Biochemist: The target is a Bacillus phage tail assembly chaperone: MAVIKIDLERPVQQFELGGKVFEVGYDDESLKKYEKVYLKMKNAYEKYEKLGLSATEKQMQESENKMRDLVTELIELYFGKGSFEHVYEASGKSILNVQKVATFVIKTLNEKGAADLKDKANHYLKK

The starting binder is a nanobody, numbered sequentially along its chain: EVQLLESGGGEVQPGGSLRLSCAASRFTIGIDFMSWYRQAPGKQREWVSVISRYGITGHAESVKGRFTISRDNAKNTLYLQMSSLRAEDTAVYYCAKHQEPFPFLNDEDSAYWGQGTLVTVKP

Computed backbone of the complex, before any changes:
């Protein structure tokens, strides 16, 4: 009796940063985790915008620390636990540049998702 | 031409409830992030809630525990269940469709908007 092996590519995207290659998963569980952190960031961003010019220095620092913590959490969900320090160093020790890295990952995953849908549509339309 | 049509607004007493609906056409609502925003007279539009394609939801702190976003993919309709309404909830409520699966934090300029439905909470 023959056993047919189905061999599927793992849902990961590779990125290189600072001379190191990272694999970012886009399996369903990974995507759900990214979305949860994204929603926390959305809420924190909305709070930050509402502080306005009357915010105290302490309030501004607390908001900044919260956003930094969430960006760190997102980076480590993307690139793996413990990866933030490497990303921070490779980004020139700039949290703004780390945010750009996080944005680039999101953009790449969105483009890959769009490309996968286009490839599937073309496949069905060929016949 | 994405179209979003809100309904269900009206006048309500403090502590009351309303359910807003947003009927979508020319796209399937289960693929992208969908949001509710509101704009009170003389104020900037503010985010109220969001639902992801996986059904993960988020709500602004000012409405958390009182408002619930949901959707019915078979009816292609987004909902906002509002309870314990307060005078400060008076606003025009808009539903929005985001253009990307993982929208950026401030993606209001890249979203498609409905025309809005007015909710008035009487003093």

Where do they meet?

Structural biologist: On a helical surface of the target. The binder's CDR2 loop gathers around target Glu35, CDR3 reaches target Tyr38 and Ile106, and the framework meets target Lys42. All structures and outcomes here are computed predictions, plausible but untested by experiment.

Biochemist: Binder Tyr54 rests against target Leu31, Lys32 and Glu35. What does Y54E do to the interaction?

Structural biologist: It is predicted to loosen it, and no reliable pose emerges. The new carboxylate probably repels target Glu35. We keep tyrosine.

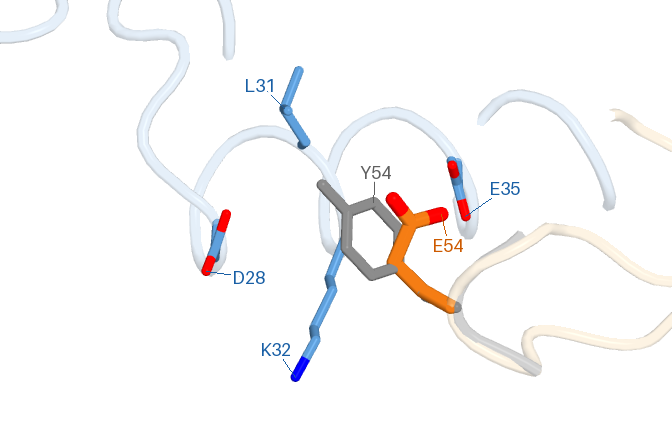
Y54E laid onto the earlier pose, with the old side chain gray, the new orange, and target Asp28, Leu31, Lys32 and Glu35 blue. Dashes in these pictures mark polar contacts in a single prediction; a bond that most other predictions lack is treated as absent in the text.

Biochemist: Binder Ile56 touches target Lys32, Lys36 and Leu39. Is I56L likely to strengthen binding?

Structural biologist: Yes, that's the prediction, and this mutant becomes the working design. Leucine trades target Lys32 for Glu35; branching farther from the backbone may fit the helix better.

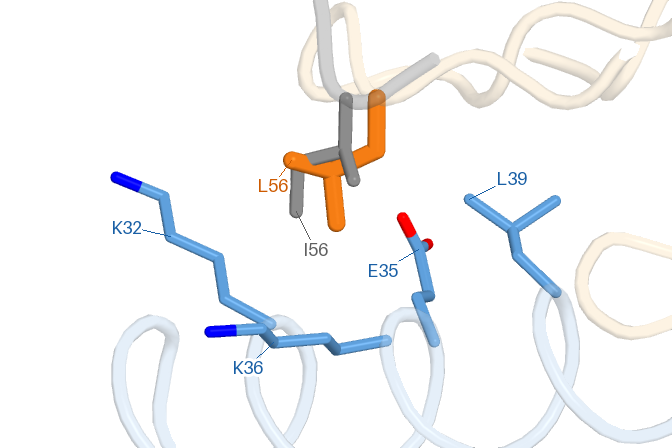
I56L beside target Lys32, Glu35, Lys36 and Leu39.

Biochemist: Binder Thr57 only grazes target Leu39. True or false: T57S binds less well than the working design.

Structural biologist: False; predicted binding is about the same. Serine's contact is just as marginal, so the methyl seems unimportant. Threonine stays.

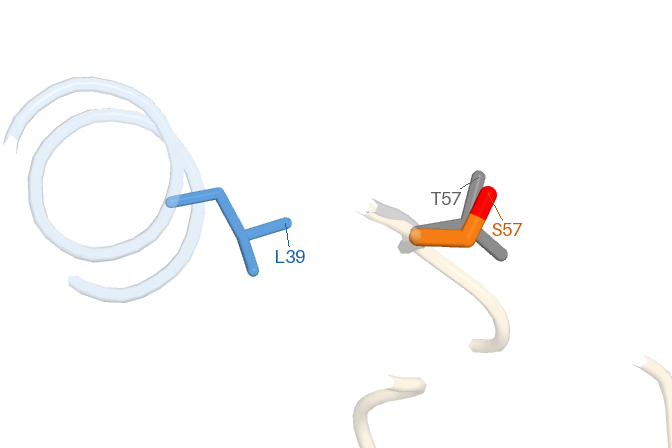
T57S near target Leu39.

Biochemist: Binder Ser52 hydrogen-bonds to target Glu35. What does S52T do?

Structural biologist: It greatly tightens the modelled interaction, so we keep it. Threonine retains the bond and nestles against target Glu35 and Leu39, while binder Tyr54 gains a backbone hydrogen bond to that glutamate. The added methyl probably fills a gap and steadies the loop.

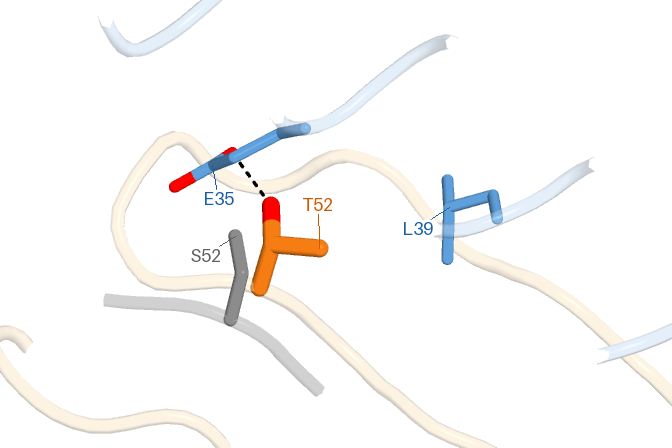
S52T with target Glu35 and Leu39.

Biochemist: In CDR3, binder Glu100 leans on target Asn110. Should E100G strengthen binding?

Structural biologist: No, predicted binding is far weaker. Glycine makes no lasting contact and may leave the loop too flexible.

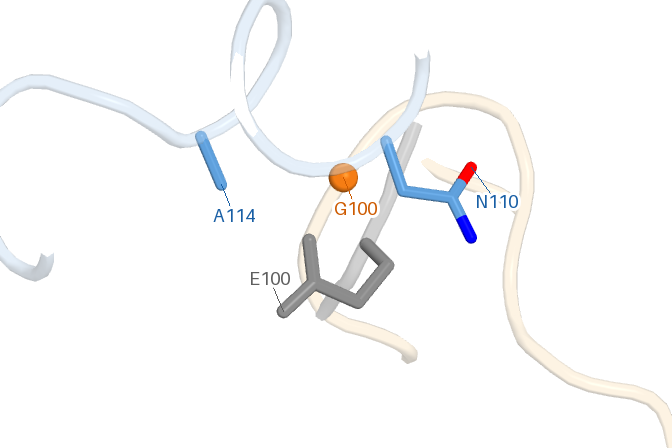
E100G near target Asn110 and Ala114.

Biochemist: Binder Tyr54 now also hydrogen-bonds to target Asp28. True or false: Y54N weakens binding.

Structural biologist: False; binding is expected to hold. Asparagine gives up target Asp28 and Leu31 but adds a hydrogen bond to Glu35, which may compensate. Tyrosine stays.

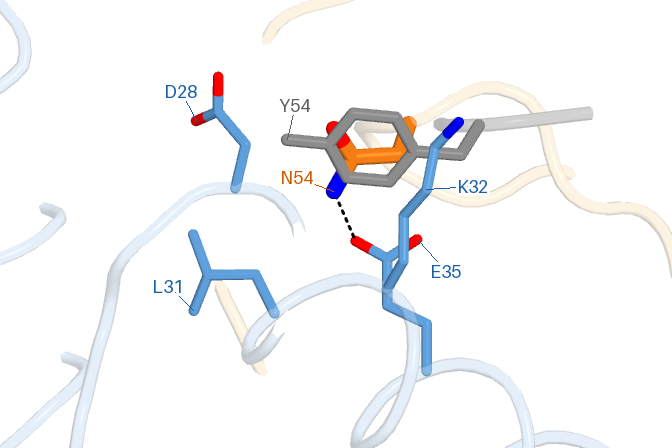
Y54N beside target Asp28, Leu31, Lys32 and Glu35.

Biochemist: Binder Leu56 contacts target Glu35, Lys36 and Leu39, and binder Phe104 in CDR3 contacts target Ile106. What do L56I and F104L do together?

Structural biologist: They loosen the predicted interaction sharply. Isoleucine resumes its earlier contacts. Binder Leu104 keeps target Ile106 and gains a backbone hydrogen bond to Tyr38, but binder Phe102 loses packing against target Asn110. Undoing I56L probably contributes, though the mutations' shares can't be separated.

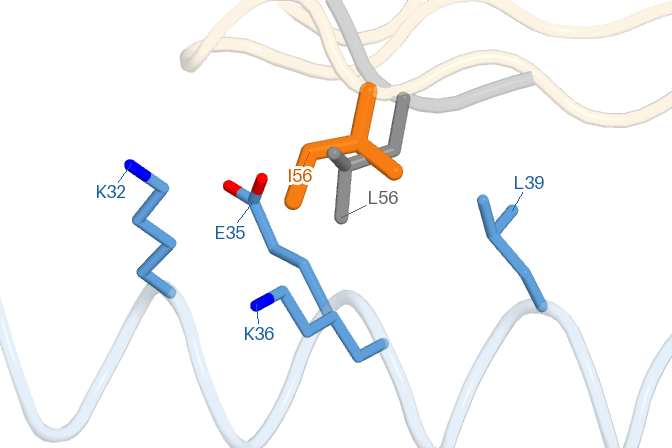
L56I beside target Lys32, Glu35, Lys36 and Leu39.

Biochemist: Binder Phe33 in CDR1 lies against target Glu35 and Tyr38. Is F33N likely to help, paired with F104W at the contact with target Ile106?

Structural biologist: No, expect much weaker binding. The mutant can't be placed with confidence. Losing one ring, enlarging the other, or both could spoil the fit.

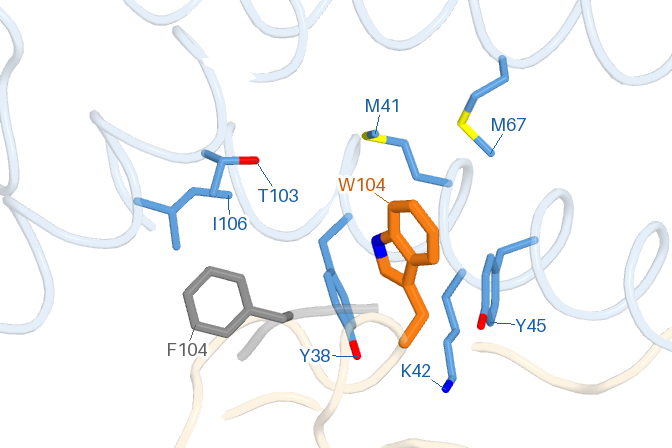
F104W laid onto the earlier pose, with target residues including Tyr38, Met41 and Ile106.

Biochemist: Back to binder Thr57, at the fringe of target Leu39. True or false: T57L weakens binding.

Structural biologist: False; the prediction hardly moves, and we keep threonine. Leucine also just brushes the target, suggesting this position contributes little.

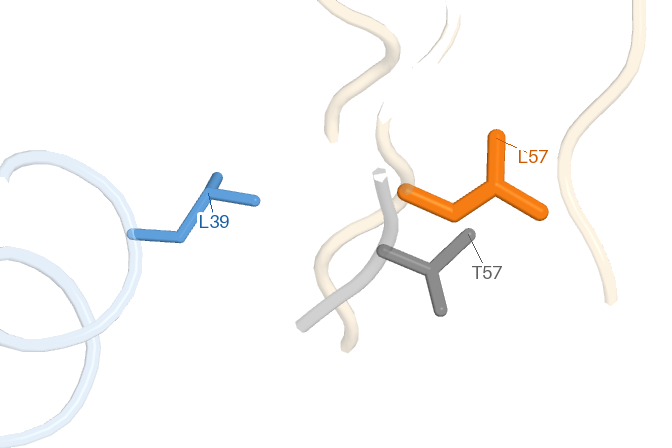
T57L near target Leu39.

Biochemist: Binder Phe102 touches target Leu31, Leu109 and Asn110, with a backbone hydrogen bond to the last. What does F102V do?

Structural biologist: It loosens the modelled interaction. Valine keeps the bond but packs only against target Ile106, and binder Leu105 loses its backbone bond to target Lys42. Branching near the backbone may suit this loop poorly.

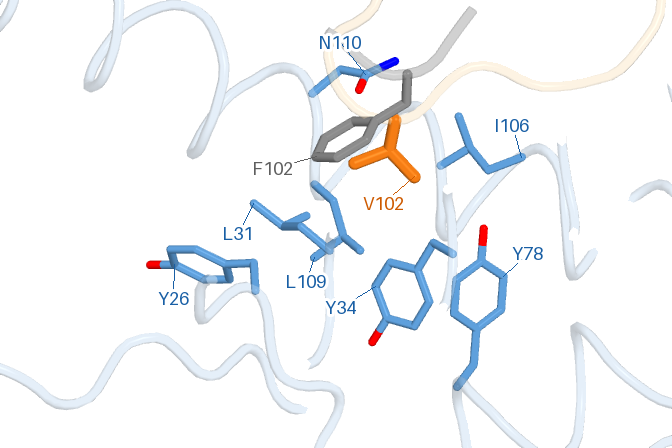
F102V among target residues including Leu31, Ile106, Leu109 and Asn110.

Biochemist: Binder Tyr54 still spans target Asp28, Leu31, Lys32 and Glu35. Is Y54V likely to strengthen binding?

Structural biologist: No, predicted binding falls steeply. Valine keeps target Lys32 and Glu35, including the backbone bond. Unlike tyrosine or asparagine, its side chain can't donate a hydrogen bond to either acid, which may explain the difference.

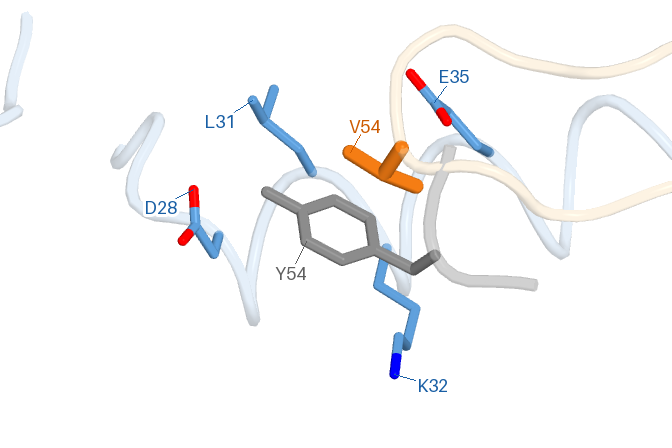
Y54V beside target Asp28, Leu31, Lys32 and Glu35.

Biochemist: Binder Leu56 sits against target Glu35, Lys36 and Leu39. True or false: L56W binds less well.

Structural biologist: True, by a wide predicted margin, with no convincing pose. Tryptophan is probably too bulky here.

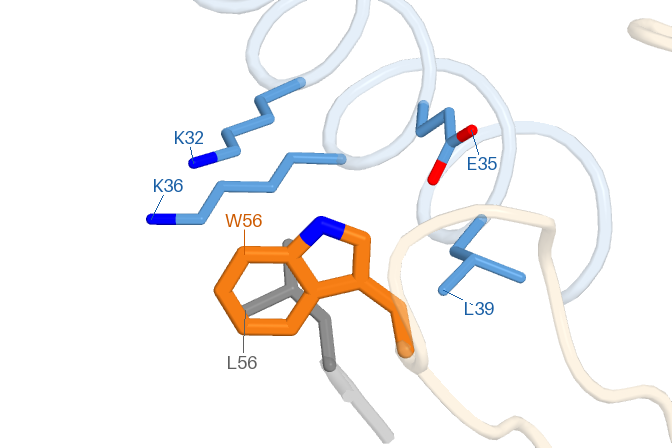
L56W laid onto the earlier pose, beside target Lys32, Glu35, Lys36 and Leu39.

Biochemist: Binder His98 has no stable target contact, while binder Phe102 meets target Leu31, Leu109 and Asn110. What do H98L and F102S do together?

Structural biologist: They tighten the predicted interaction, and both enter the working design. Each new residue skims target Tyr38, and the serine also skims Ile106. Binder Pro101 now packs against target Tyr38 and binder Pro103 against target Met41, contacts that binder Leu105 gives up. The gain may come from CDR3 resettling, but neither mutation can be credited alone.

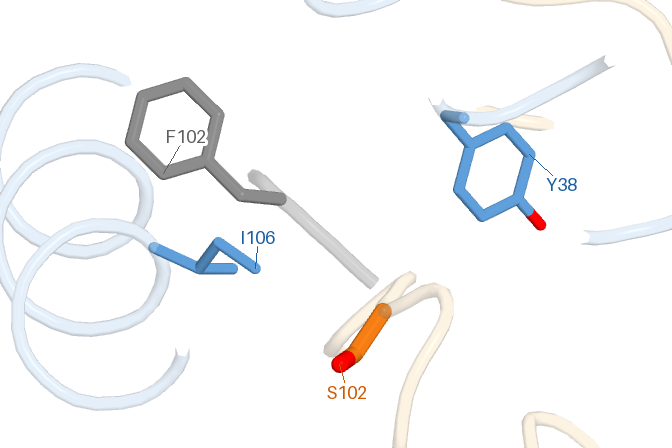
F102S with the old binder laid onto the new pose, near target Tyr38 and Ile106.

Biochemist: Given that serine's light contact with target Tyr38 and Ile106, is S102P likely to strengthen binding?

Structural biologist: No, it's expected to weaken it. Proline presses against target Tyr38, but binder Pro103 loses target Tyr38 and Met41. Despite new contacts elsewhere, the stiffer backbone probably misplaces its neighbour.

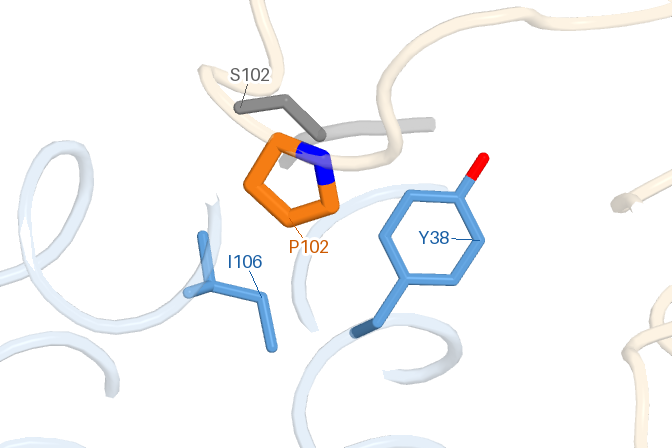
S102P near target Tyr38 and Ile106.

Biochemist: Binder Ile31 in CDR1 touches target Leu117, and binder Tyr54 bonds to target Asp28 and Glu35. True or false: I31T with Y54S weakens binding.

Structural biologist: False; computed binding is similar, and neither is carried forward. Threonine still touches target Leu117, while serine hydrogen-bonds to target Glu35, perhaps compensating as asparagine does.

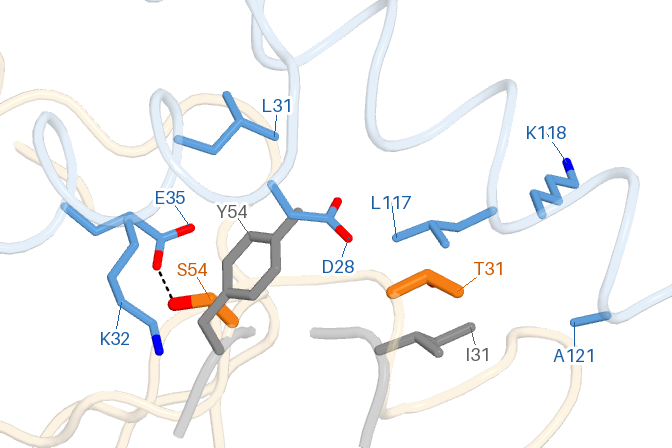
Y54S and I31T with target residues including Asp28, Glu35 and Leu117.

Biochemist: Binder Pro101 rests on target Tyr38. What does P101N do?

Structural biologist: It greatly loosens the modelled interaction. Asparagine finds no steady partner, the binder shifts, and its Pro103 also leaves target Tyr38. Proline probably supplies both packing and loop shape.

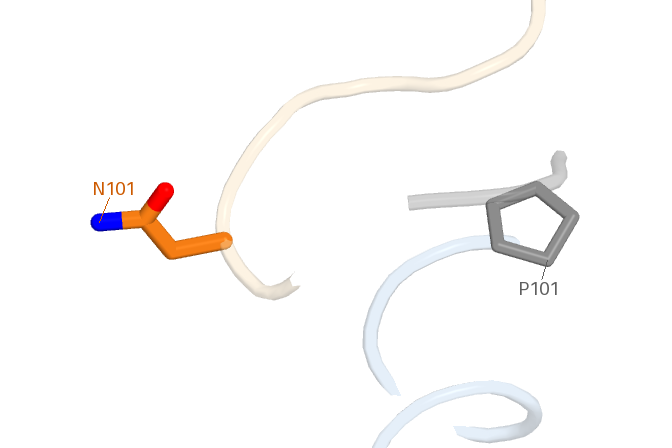
P101N with the old binder laid onto the new pose and no target residue near enough to draw.

Biochemist: Binder Thr52 hydrogen-bonds to target Glu35 and touches Leu39. Is T52D likely to help?

Structural biologist: No, predicted binding is far weaker, with no dependable pose. Aspartate replaces a hydrogen-bond donor with a negative charge, probably repelling the glutamate.

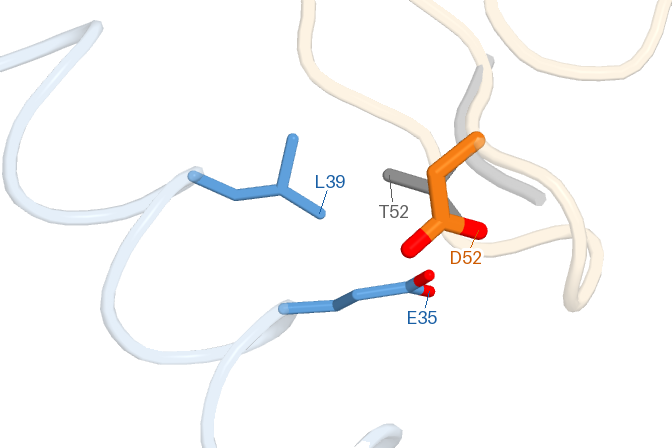
T52D laid onto the earlier pose, with target Glu35 and Leu39.

Biochemist: Binder Phe104 now sits among target Met41, Val71, Leu74, Gln99, Ala102 and Ile106. True or false: F104Y binds less well.

Structural biologist: True, much less well in the prediction. The pose moves, tyrosine holds no consistent contact, and binder Pro101 and Pro103 lose target Tyr38. This largely hydrophobic pocket probably can't accommodate the hydroxyl.

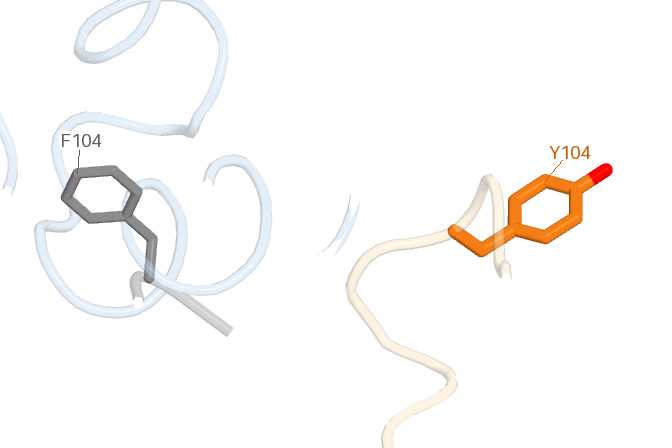
F104Y with the old binder laid onto the new pose and no target residue within drawing range.

Biochemist: Which design ranks highest overall?

Structural biologist: The one carrying S52T, I56L, H98L and F102S. It has a confidently modelled interface and is predicted to bind far better than the start: EVQLLESGGGEVQPGGSLRLSCAASRFTIGIDFMSWYRQAPGKQREWVSVITRYGLTGHAESVKGRFTISRDNAKNTLYLQMSSLRAEDTAVYYCAKLQEPSPFLNDEDSAYWGQGTLVTVKP

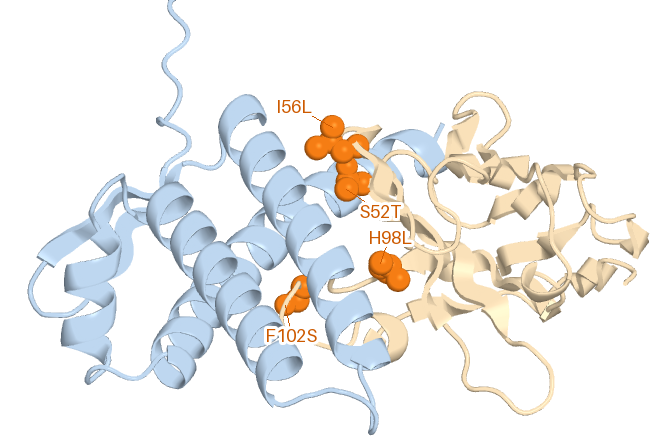
The final complex, with the target pale blue, the binder pale orange and side chains that differ from the start as orange spheres.

Biochemist: So what does this target want from a binder?

Structural biologist: Around target Glu35, the predictions favor neutral hydrogen-bond donors and snug packing: threonine at binder position 52, leucine at 56, and tyrosine at 54, where asparagine also serves, as does serine alongside I31T. They disfavor acids at 52 or 54, valine at 54 and tryptophan at 56. Position 57 seems tolerant.

In CDR3, they favor binder Pro101 and Pro103 against target Tyr38, and binder Phe104 in the hydrophobic pocket. Leu98 and Ser102 are favored as a pair, while glycine at 100, asparagine at 101, valine or proline at 102, and tyrosine at 104 are best avoided.

Around this core, binder Phe33 covers target Glu35 and Tyr38, binder Trp47 lies against target Lys42 and Glu46, and binder Glu46 and Asp107 form salt bridges with target Lys50 and Lys42, respectively, though no mutant isolates their contributions.